Biochemist: How does a nanobody grip a site that mixes greasy leucines and valines with exposed backbone, acidic helices and an arginine-bearing loop? Ours faces a Rap1a immunity protein domain-containing protein from Rhodovastum atsumiense, with both chains numbered sequentially.

Target: MRRLILSAGVLAAALTGAAQAALTPDTFQIRTAGDLVSLCAPSTSDPNAVAAVHMCQGFLVGAYTVLKTDQEANPRLRLFCTPEPPPSRNDAIAAFITWVNADPSRAALPPVDGVVGYLHQAYPCPVQSSAQTRRK

Starting nanobody: QVKLQESGGGLVQPGESLTLSCAVSVRFFAYFNYGWYRQAPGKQREMVASISFDGSTNYLDSVKGRFTVSRDNTKNTVKLQMNSLKPEDTAIYYCNARYENDAGTVDYWGQGTQVTVSS

Modelled complex:
């Protein structure tokens, strides 16, 4: 029997179908970062695709606003340091989707933990010099 | 409000084992560093074990090979497995949560749990 698991390339395309899972009323509860990503990148043929994209954008704007306000009130608890100028909203959303999809354990996170996880990795805050010496 | 609650302390004989657990209610548990500290009567509090957000660990020399620290980011718990306990390990054990950035350091402490190893 041949190793025509070039079908594996076809299976890889099928396995990426998680980003195109059908939207259900439960998806709009946004229980996980995976639900959030499904709303941010719905199938264009889904009858709820417009509602999903608007829900995604509203959620992310709201979450980011609260997170930034909390960080400004408590600088020692800052988890991310967004650059100036900040990335465009569309670029940030696209990178967030990519980050969540790169690791199944990220999709299982609570939705705001997923947002913070992306922001923390993409926009790390500087640490005190004593913390830097721990790495070397 | 952040709360750390230790459990699992008690009275044991030398050579026995205990598992300490710390239930942590901190926003974004996964980004904190955690540690176990102990304080014996009349002594200063000392770090026993630490575990960073990336999973790297550090131990007091006198407990290396006997104690193991772990974290569970899904259950928001930190554990200290203590094997081959000695009378010198008798102390109150405290869970600590620490975060550090360019603006400074925050520390949160539990109330502690007593570990007594009979002589």
């Amino acid at each position: 029997m041949r190793r025509l698991i070039l079908s594996a390339g076809v299976l890889a395309a099928a396995l990426t179908g998680a980003a195109q899972a059908a939207l259900t009323p439960d998806t709009f509860q946004i229980r996980t970062a995976g639900d959030l990503v499904s709303l941010c990148a719905p199938s264009t043929s889904d009858p709820n695709a417009v509602a999903a994209v608007h829900m995604c954008q509203g959620f992310l704007v709201g979450a980011y606003t609260v997170l930034k306000t909390d960080q400004e009130a408590n600088p020692r608890l800052r988890l991310f340091c967004t650059p100036e100028p900040p990335p465009s909203r569309n670029d940030a959303i696209a990178a967030f989707i990519t980050w969540v999809n790169a690791d199944p354990s990220r999709a299982a996170l609570p939705p705001v933990d997923g947002v913070v996880g992306y922001l923390h990795q993409a926009y790390p805050c500087p640490v005190q010099s004593s913390a830097q010496t721990r790495r070397k | 409000q952040v709360k750390l609650q230790e459990s699992g302390g008690g009275l044991v004989q030398p050579g026995e084992s205990l598992t300490l657990s710390c239930a942590v209610s901190v926003r974004f548990f996964a980004y904190f560093n955690y540690g176990w500290y102990r304080q014996a009567p009349g002594k200063q509090r000392e770090m026993v074990a630490s575990i960073s957000f990336d999973g790297s660990t550090n131990y007091l020399d006198s407990v290396k090979g006997r104690f193991t620290v772990s974290r569970d980011n899904t259950k928001n718990t930190v554990k200290l497995q203590m094997n081959s306990l000695k009378p010198e390990d008798t102390a109150i054990y405290y869970c600590n949560a620490r975060y550090e950035n360019d603006a400074g350091t925050v520390d949160y402490w539990g109330q502690g749990t007593q570990v007594t190893v009979s002589s």

Structural biologist: The structures and binding effects are a model's plausible guesses, not measurements. In this first incumbent, CDR1 residues F28 and Y31 cover a hydrophobic patch around target L79 and V116, while CDR3 follows the target loop from P75 to L79.

Biochemist: What does G104→Y do in CDR3?

Structural biologist: It is predicted to destabilize the complex greatly. The glycine only grazes target R76 and Q128, and with tyrosine no reliable binding arrangement emerges.

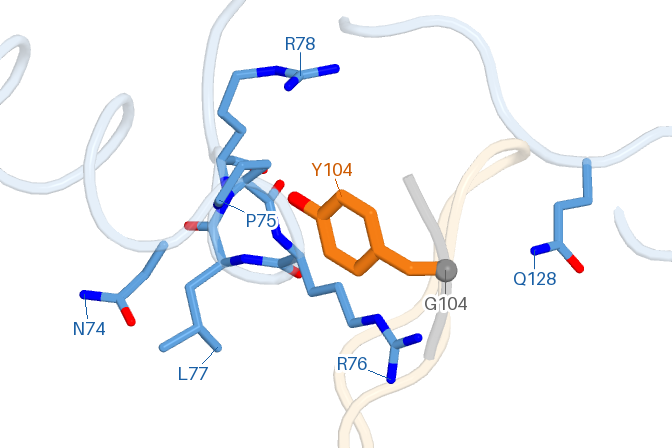
G104→Y overlaid on the earlier pose near target R76 and Q128, with the old side chain gray, the new orange and target residues blue. Each close-up shows one of several predicted models, with close polar atoms joined by dashes; the text follows the consensus of the predictions, so the two can differ.

Biochemist: And G104→Q?

Structural biologist: Again, strong destabilization is predicted, with no trustworthy pose. Since a flexible polar side chain fares as badly as a ring, I suspect the loop needs glycine's small size or backbone freedom.

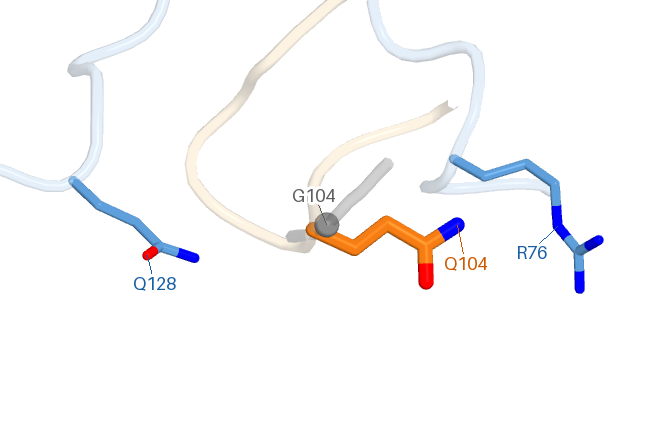
G104→Q beside target R76 and Q128.

Biochemist: What about F28→L + Y99→H?

Structural biologist: The pair is predicted to destabilize the complex. In the incumbent, F28 nestles among target L67, L79, V112, D113 and V116, while CDR3's Y99 lies along L77 to L79 and hydrogen-bonds to the R78 backbone. Both edits shrink hydrophobic surface, but the mutant's placement is uncertain and neither can be singled out.

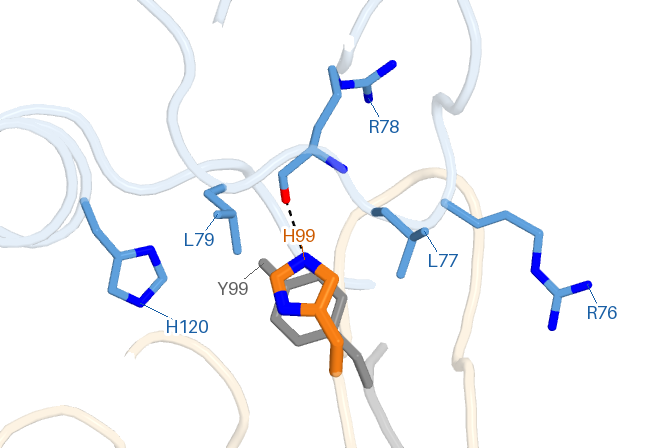
Y99→H near target L77, R78 and L79.

Biochemist: Does D102→Y in CDR3 change things?

Structural biologist: Predicted stability is essentially unchanged, so the incumbent stays. Tyrosine trades the salt bridge with target R78 for a hydrogen bond and packing against R78 and C125, which may compensate. The backbone hydrogen bond to P126 survives.

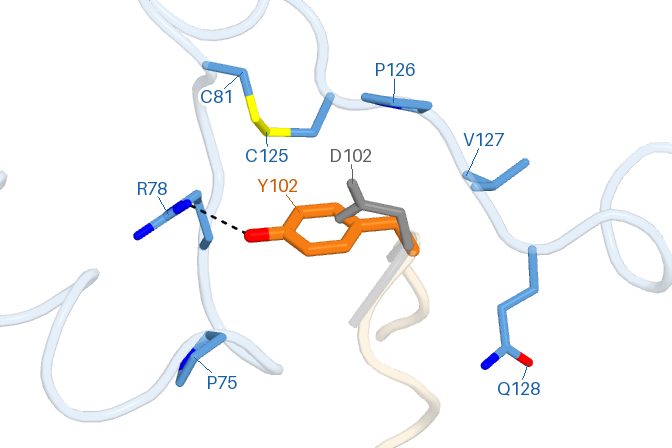
D102→Y among target R78, C125 and P126.

Biochemist: Next door, A103→W?

Structural biologist: That is predicted to destabilize the complex. Alanine touches target P75 and R76, and tryptophan also reaches R78, C81, C125 and R134. However, binder D102 loses its salt bridge and Y31 its contact with target L79, so the bulk may displace useful neighbors.

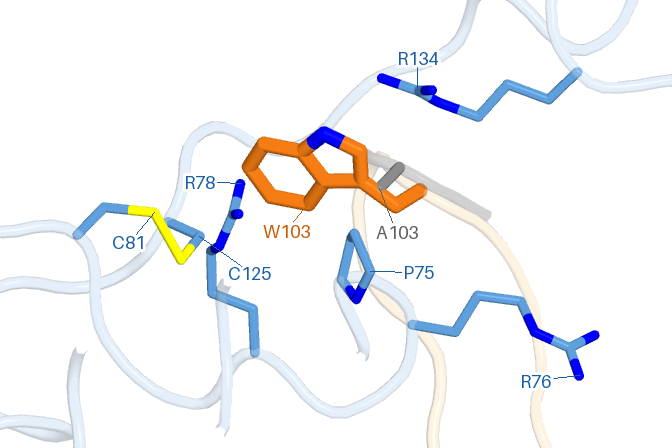
A103→W with target P75, R76, R78 and C125.

Biochemist: How does Y99→Q + G104→L fare?

Structural biologist: The complex is predicted to be heavily destabilized, and no convincing pose forms. Replacing the glycine could suffice, so this says little about removing Y99's ring from the target loop.

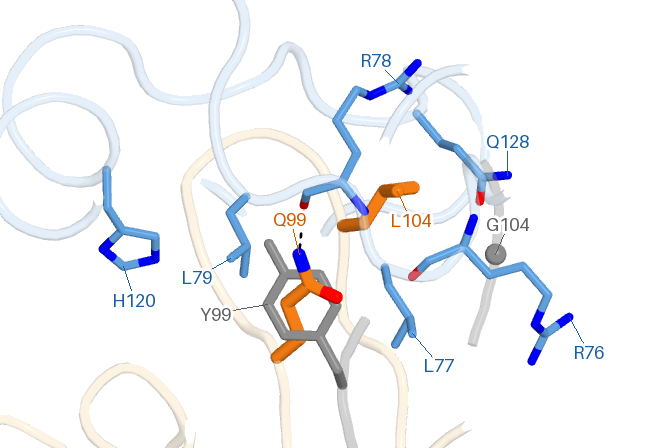
Y99→Q + G104→L near target R76, L77, R78 and Q128.

Biochemist: And G104→D + Y108→M, both in CDR3?

Structural biologist: Another large predicted destabilization, without a dependable pose. Y108 only brushes target L77 here. An acid near target R76 sounds attractive, but losing glycine is again my suspect, though the edits aren't separated.

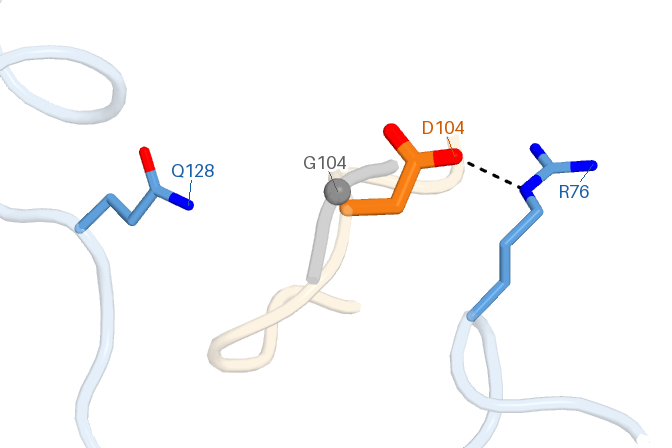
G104→D beside target R76 and Q128.

Biochemist: What happens with F53→H in CDR2?

Structural biologist: It is predicted to stabilize the complex, and this mutant becomes the incumbent. Neither ring touches the target consistently at this stage, so the contacts don't explain the gain.

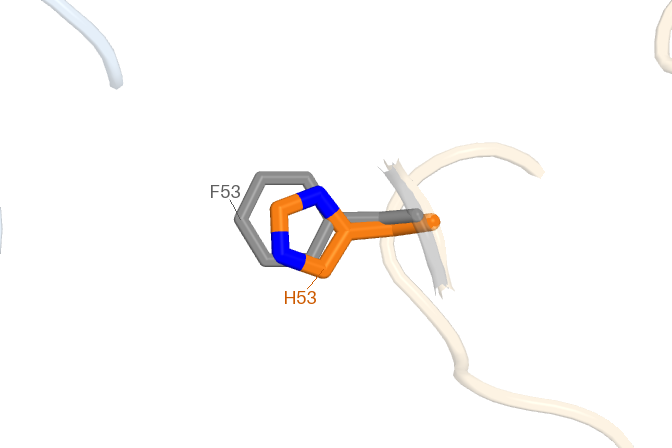
F53→H, with no target residue close enough to draw.

Biochemist: Then F32→Y + V106→Y, in CDR1 and CDR3?

Structural biologist: Together they are predicted to destabilize the complex sharply. F32 rests on target L77, and V106 on R76 and L77. Enlarging both might crowd that loop, but there is no credible pose to check.

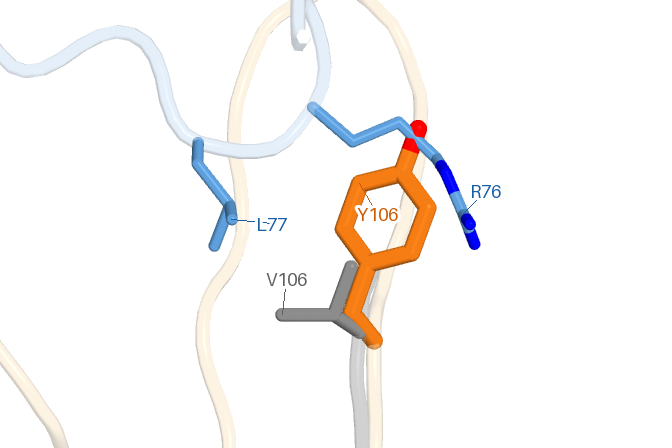
V106→Y overlaid on the earlier pose beside target R76 and L77.

Biochemist: What about Y99→V + V106→Y?

Structural biologist: This mutant is predicted to stabilize the complex greatly and takes over as incumbent. V99 touches only target L77, giving up tyrosine's wider packing and hydrogen bond, while Y106 lies against R76 alone. Binder N101, A103 and T105 lose contacts with R76, but framework V2 reaches L77, and Y31 gains packing on target G117 and a hydrogen bond to the D113 backbone. Perhaps shrinking one residue accommodates the other's growth and lets CDR1 settle, though neither edit is isolated.

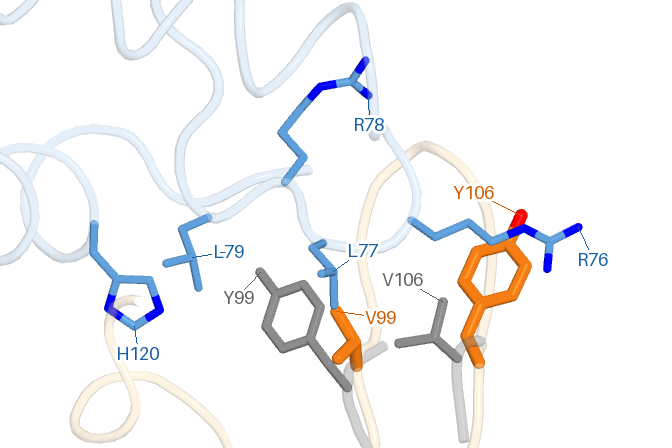
Y99→V + V106→Y along target R76 to L79.

Biochemist: And F32→V + Y108→V?

Structural biologist: Major destabilization is predicted. In the incumbent, F32 covers target L77 and L79 and Y108 meets L77, whereas neither valine keeps a steady contact. Binder V2 and Y31 also lose their hold on those leucines. CDR3 picks up contacts elsewhere, apparently too little to make up for uncovering this greasy patch.

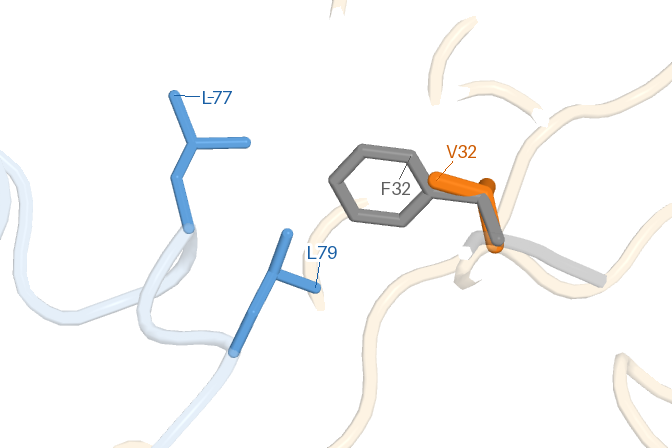
F32→V near target L77 and L79.

Biochemist: How about D102→E + Y108→M?

Structural biologist: The prediction is a destabilized complex. Glutamate keeps the salt bridge to target R78 and the backbone bond to P126, adding a backbone bond to Q128 but losing packing on P126. Methionine still touches L77. Such modest changes don't clearly explain the loss or implicate either edit.

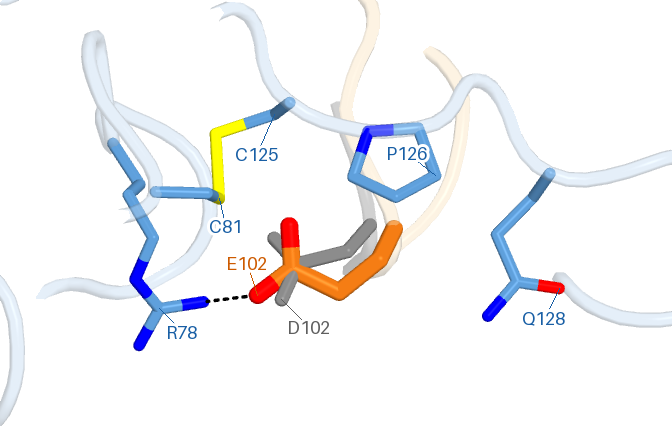
D102→E with target R78, P126 and Q128.

Biochemist: Within CDR1, A30→R + F32→Y?

Structural biologist: These edits are predicted to stabilize the complex, giving a new incumbent. Alanine has no steady partner, whereas arginine lies against target L109 and forms a salt bridge with D113. Y32 preserves the packing on both leucines and adds a hydrogen bond to the L77 backbone, and binder Y31 now packs against D113. Either edit could contribute. Both F32→Y and V106→Y are now carried forward despite their earlier poor showing together, so the surrounding residues seem to matter.

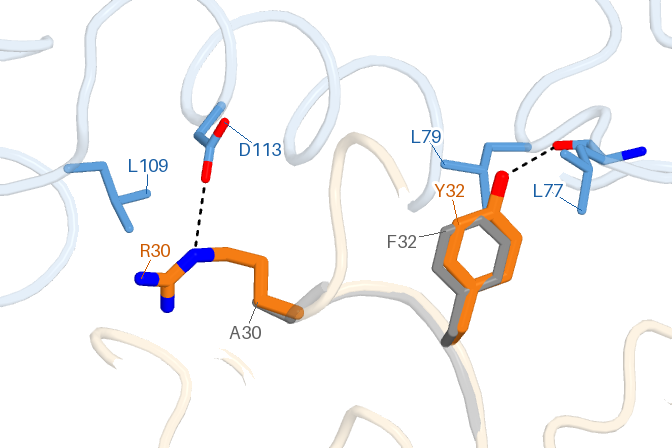
A30→R + F32→Y with target L77, L79, L109 and D113.

Biochemist: What does N101→H do in CDR3?

Structural biologist: It is predicted to destabilize the complex. Asparagine hydrogen-bonds to the backbone of target P75, R76 and R78. Histidine keeps only the R76 backbone bond, although it also bonds to and packs against R78. Binder V99, E100 and D102 lose packing too, suggesting that the compact amide fits this loop better.

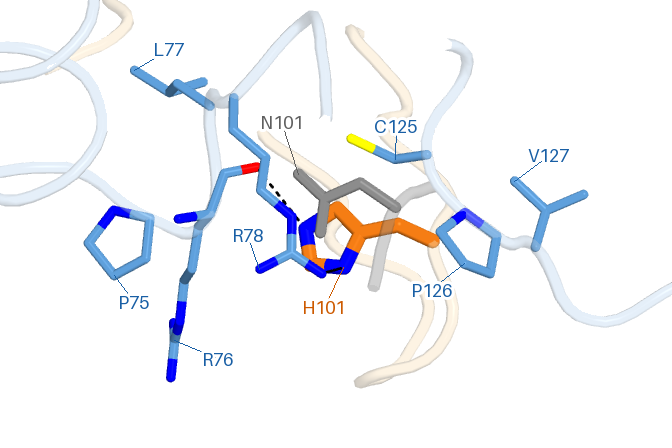
N101→H near target P75, R76 and R78.

Biochemist: And Y31→V?

Structural biologist: A steep drop in stability is predicted. Valine still meets target L79 and V116, and touches H120, but loses G117 and D113, including the backbone hydrogen bond. Binder R30's salt bridge and Y32's hydrogen bond also disappear, while Y108 gains a bond to the target R76 backbone. Tyrosine's reach probably holds CDR1 in position.

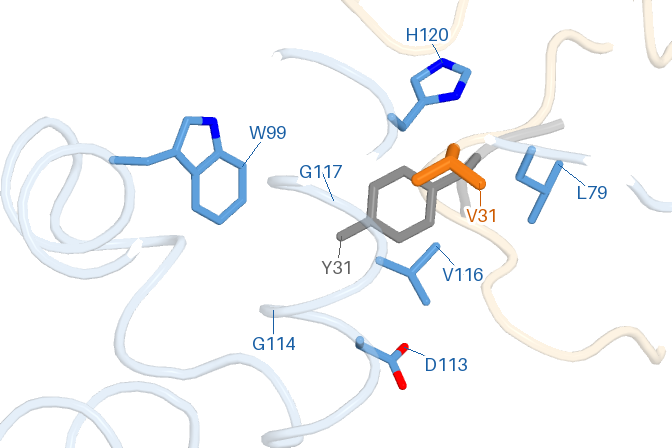
Y31→V with target L79, D113, V116, G117 and H120.

Biochemist: What about Y31→K + E100→Y?

Structural biologist: That mutant is predicted to destabilize the complex severely, leaving its pose unresolved. Lysine puts a charge where the ring covers hydrophobic residues, a plausible cost. CDR3's E100, which rests on target V127, changes too, so I can't assign the blame.

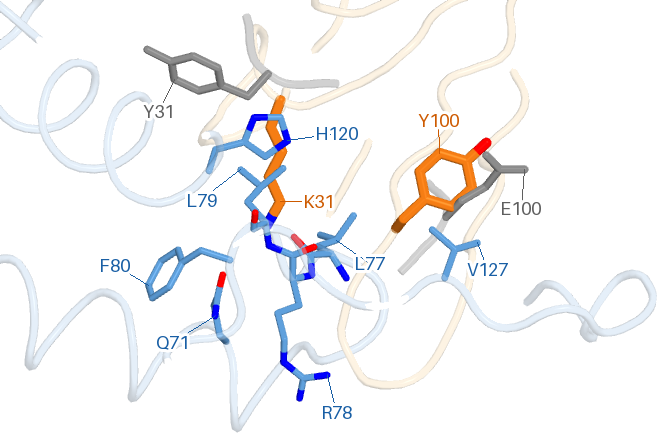
Y31→K + E100→Y overlaid on the earlier pose near target L79, H120 and V127.

Biochemist: Which design comes out best?

Structural biologist: The incumbent carrying A30→R + F32→Y + F53→H + Y99→V + V106→Y. Its complex is predicted to be far more stable than the starting one, with a confidently modelled interface in which H53 now touches target H120.

Final nanobody: QVKLQESGGGLVQPGESLTLSCAVSVRFFRYYNYGWYRQAPGKQREMVASISHDGSTNYLDSVKGRFTVSRDNTKNTVKLQMNSLKPEDTAIYYCNARVENDAGTYDYWGQGTQVTVSS

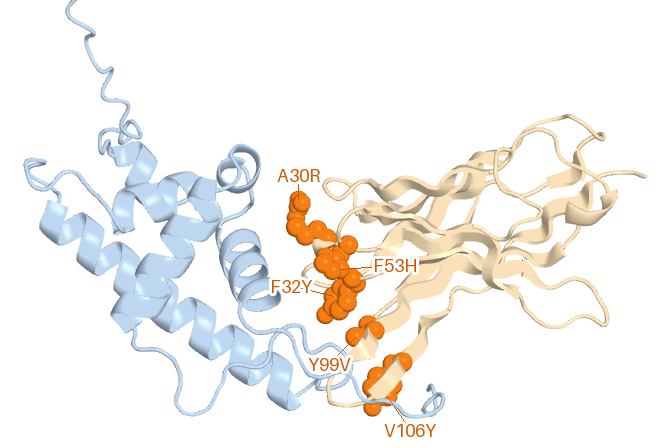
The final complex, with the target pale blue, the binder pale orange and side chains that differ from the start as orange spheres.

Biochemist: So what does this target want from a binder?

Structural biologist: The predictions favor an aromatic CDR1, with F28, Y31 and Y32 covering the hydrophobic surface around target L77, L79 and V116, and the tyrosines also bonding to backbone. At the edges, binder R27 and R30 pair with target D70 and D113. Histidine is preferred to phenylalanine at binder position 53, for unclear reasons.

In CDR3, they favor N101 for bonding to the target loop's backbone, aspartate or tyrosine at 102 beside target R78 and P126, and a small V99 paired with an aromatic Y106. They argue against replacing G104, adding bulk at 103, shortening Y31, or trimming the rings at 32 and 108 together. Extra contacts at one position are no assurance of a predicted gain when its neighbors lose theirs.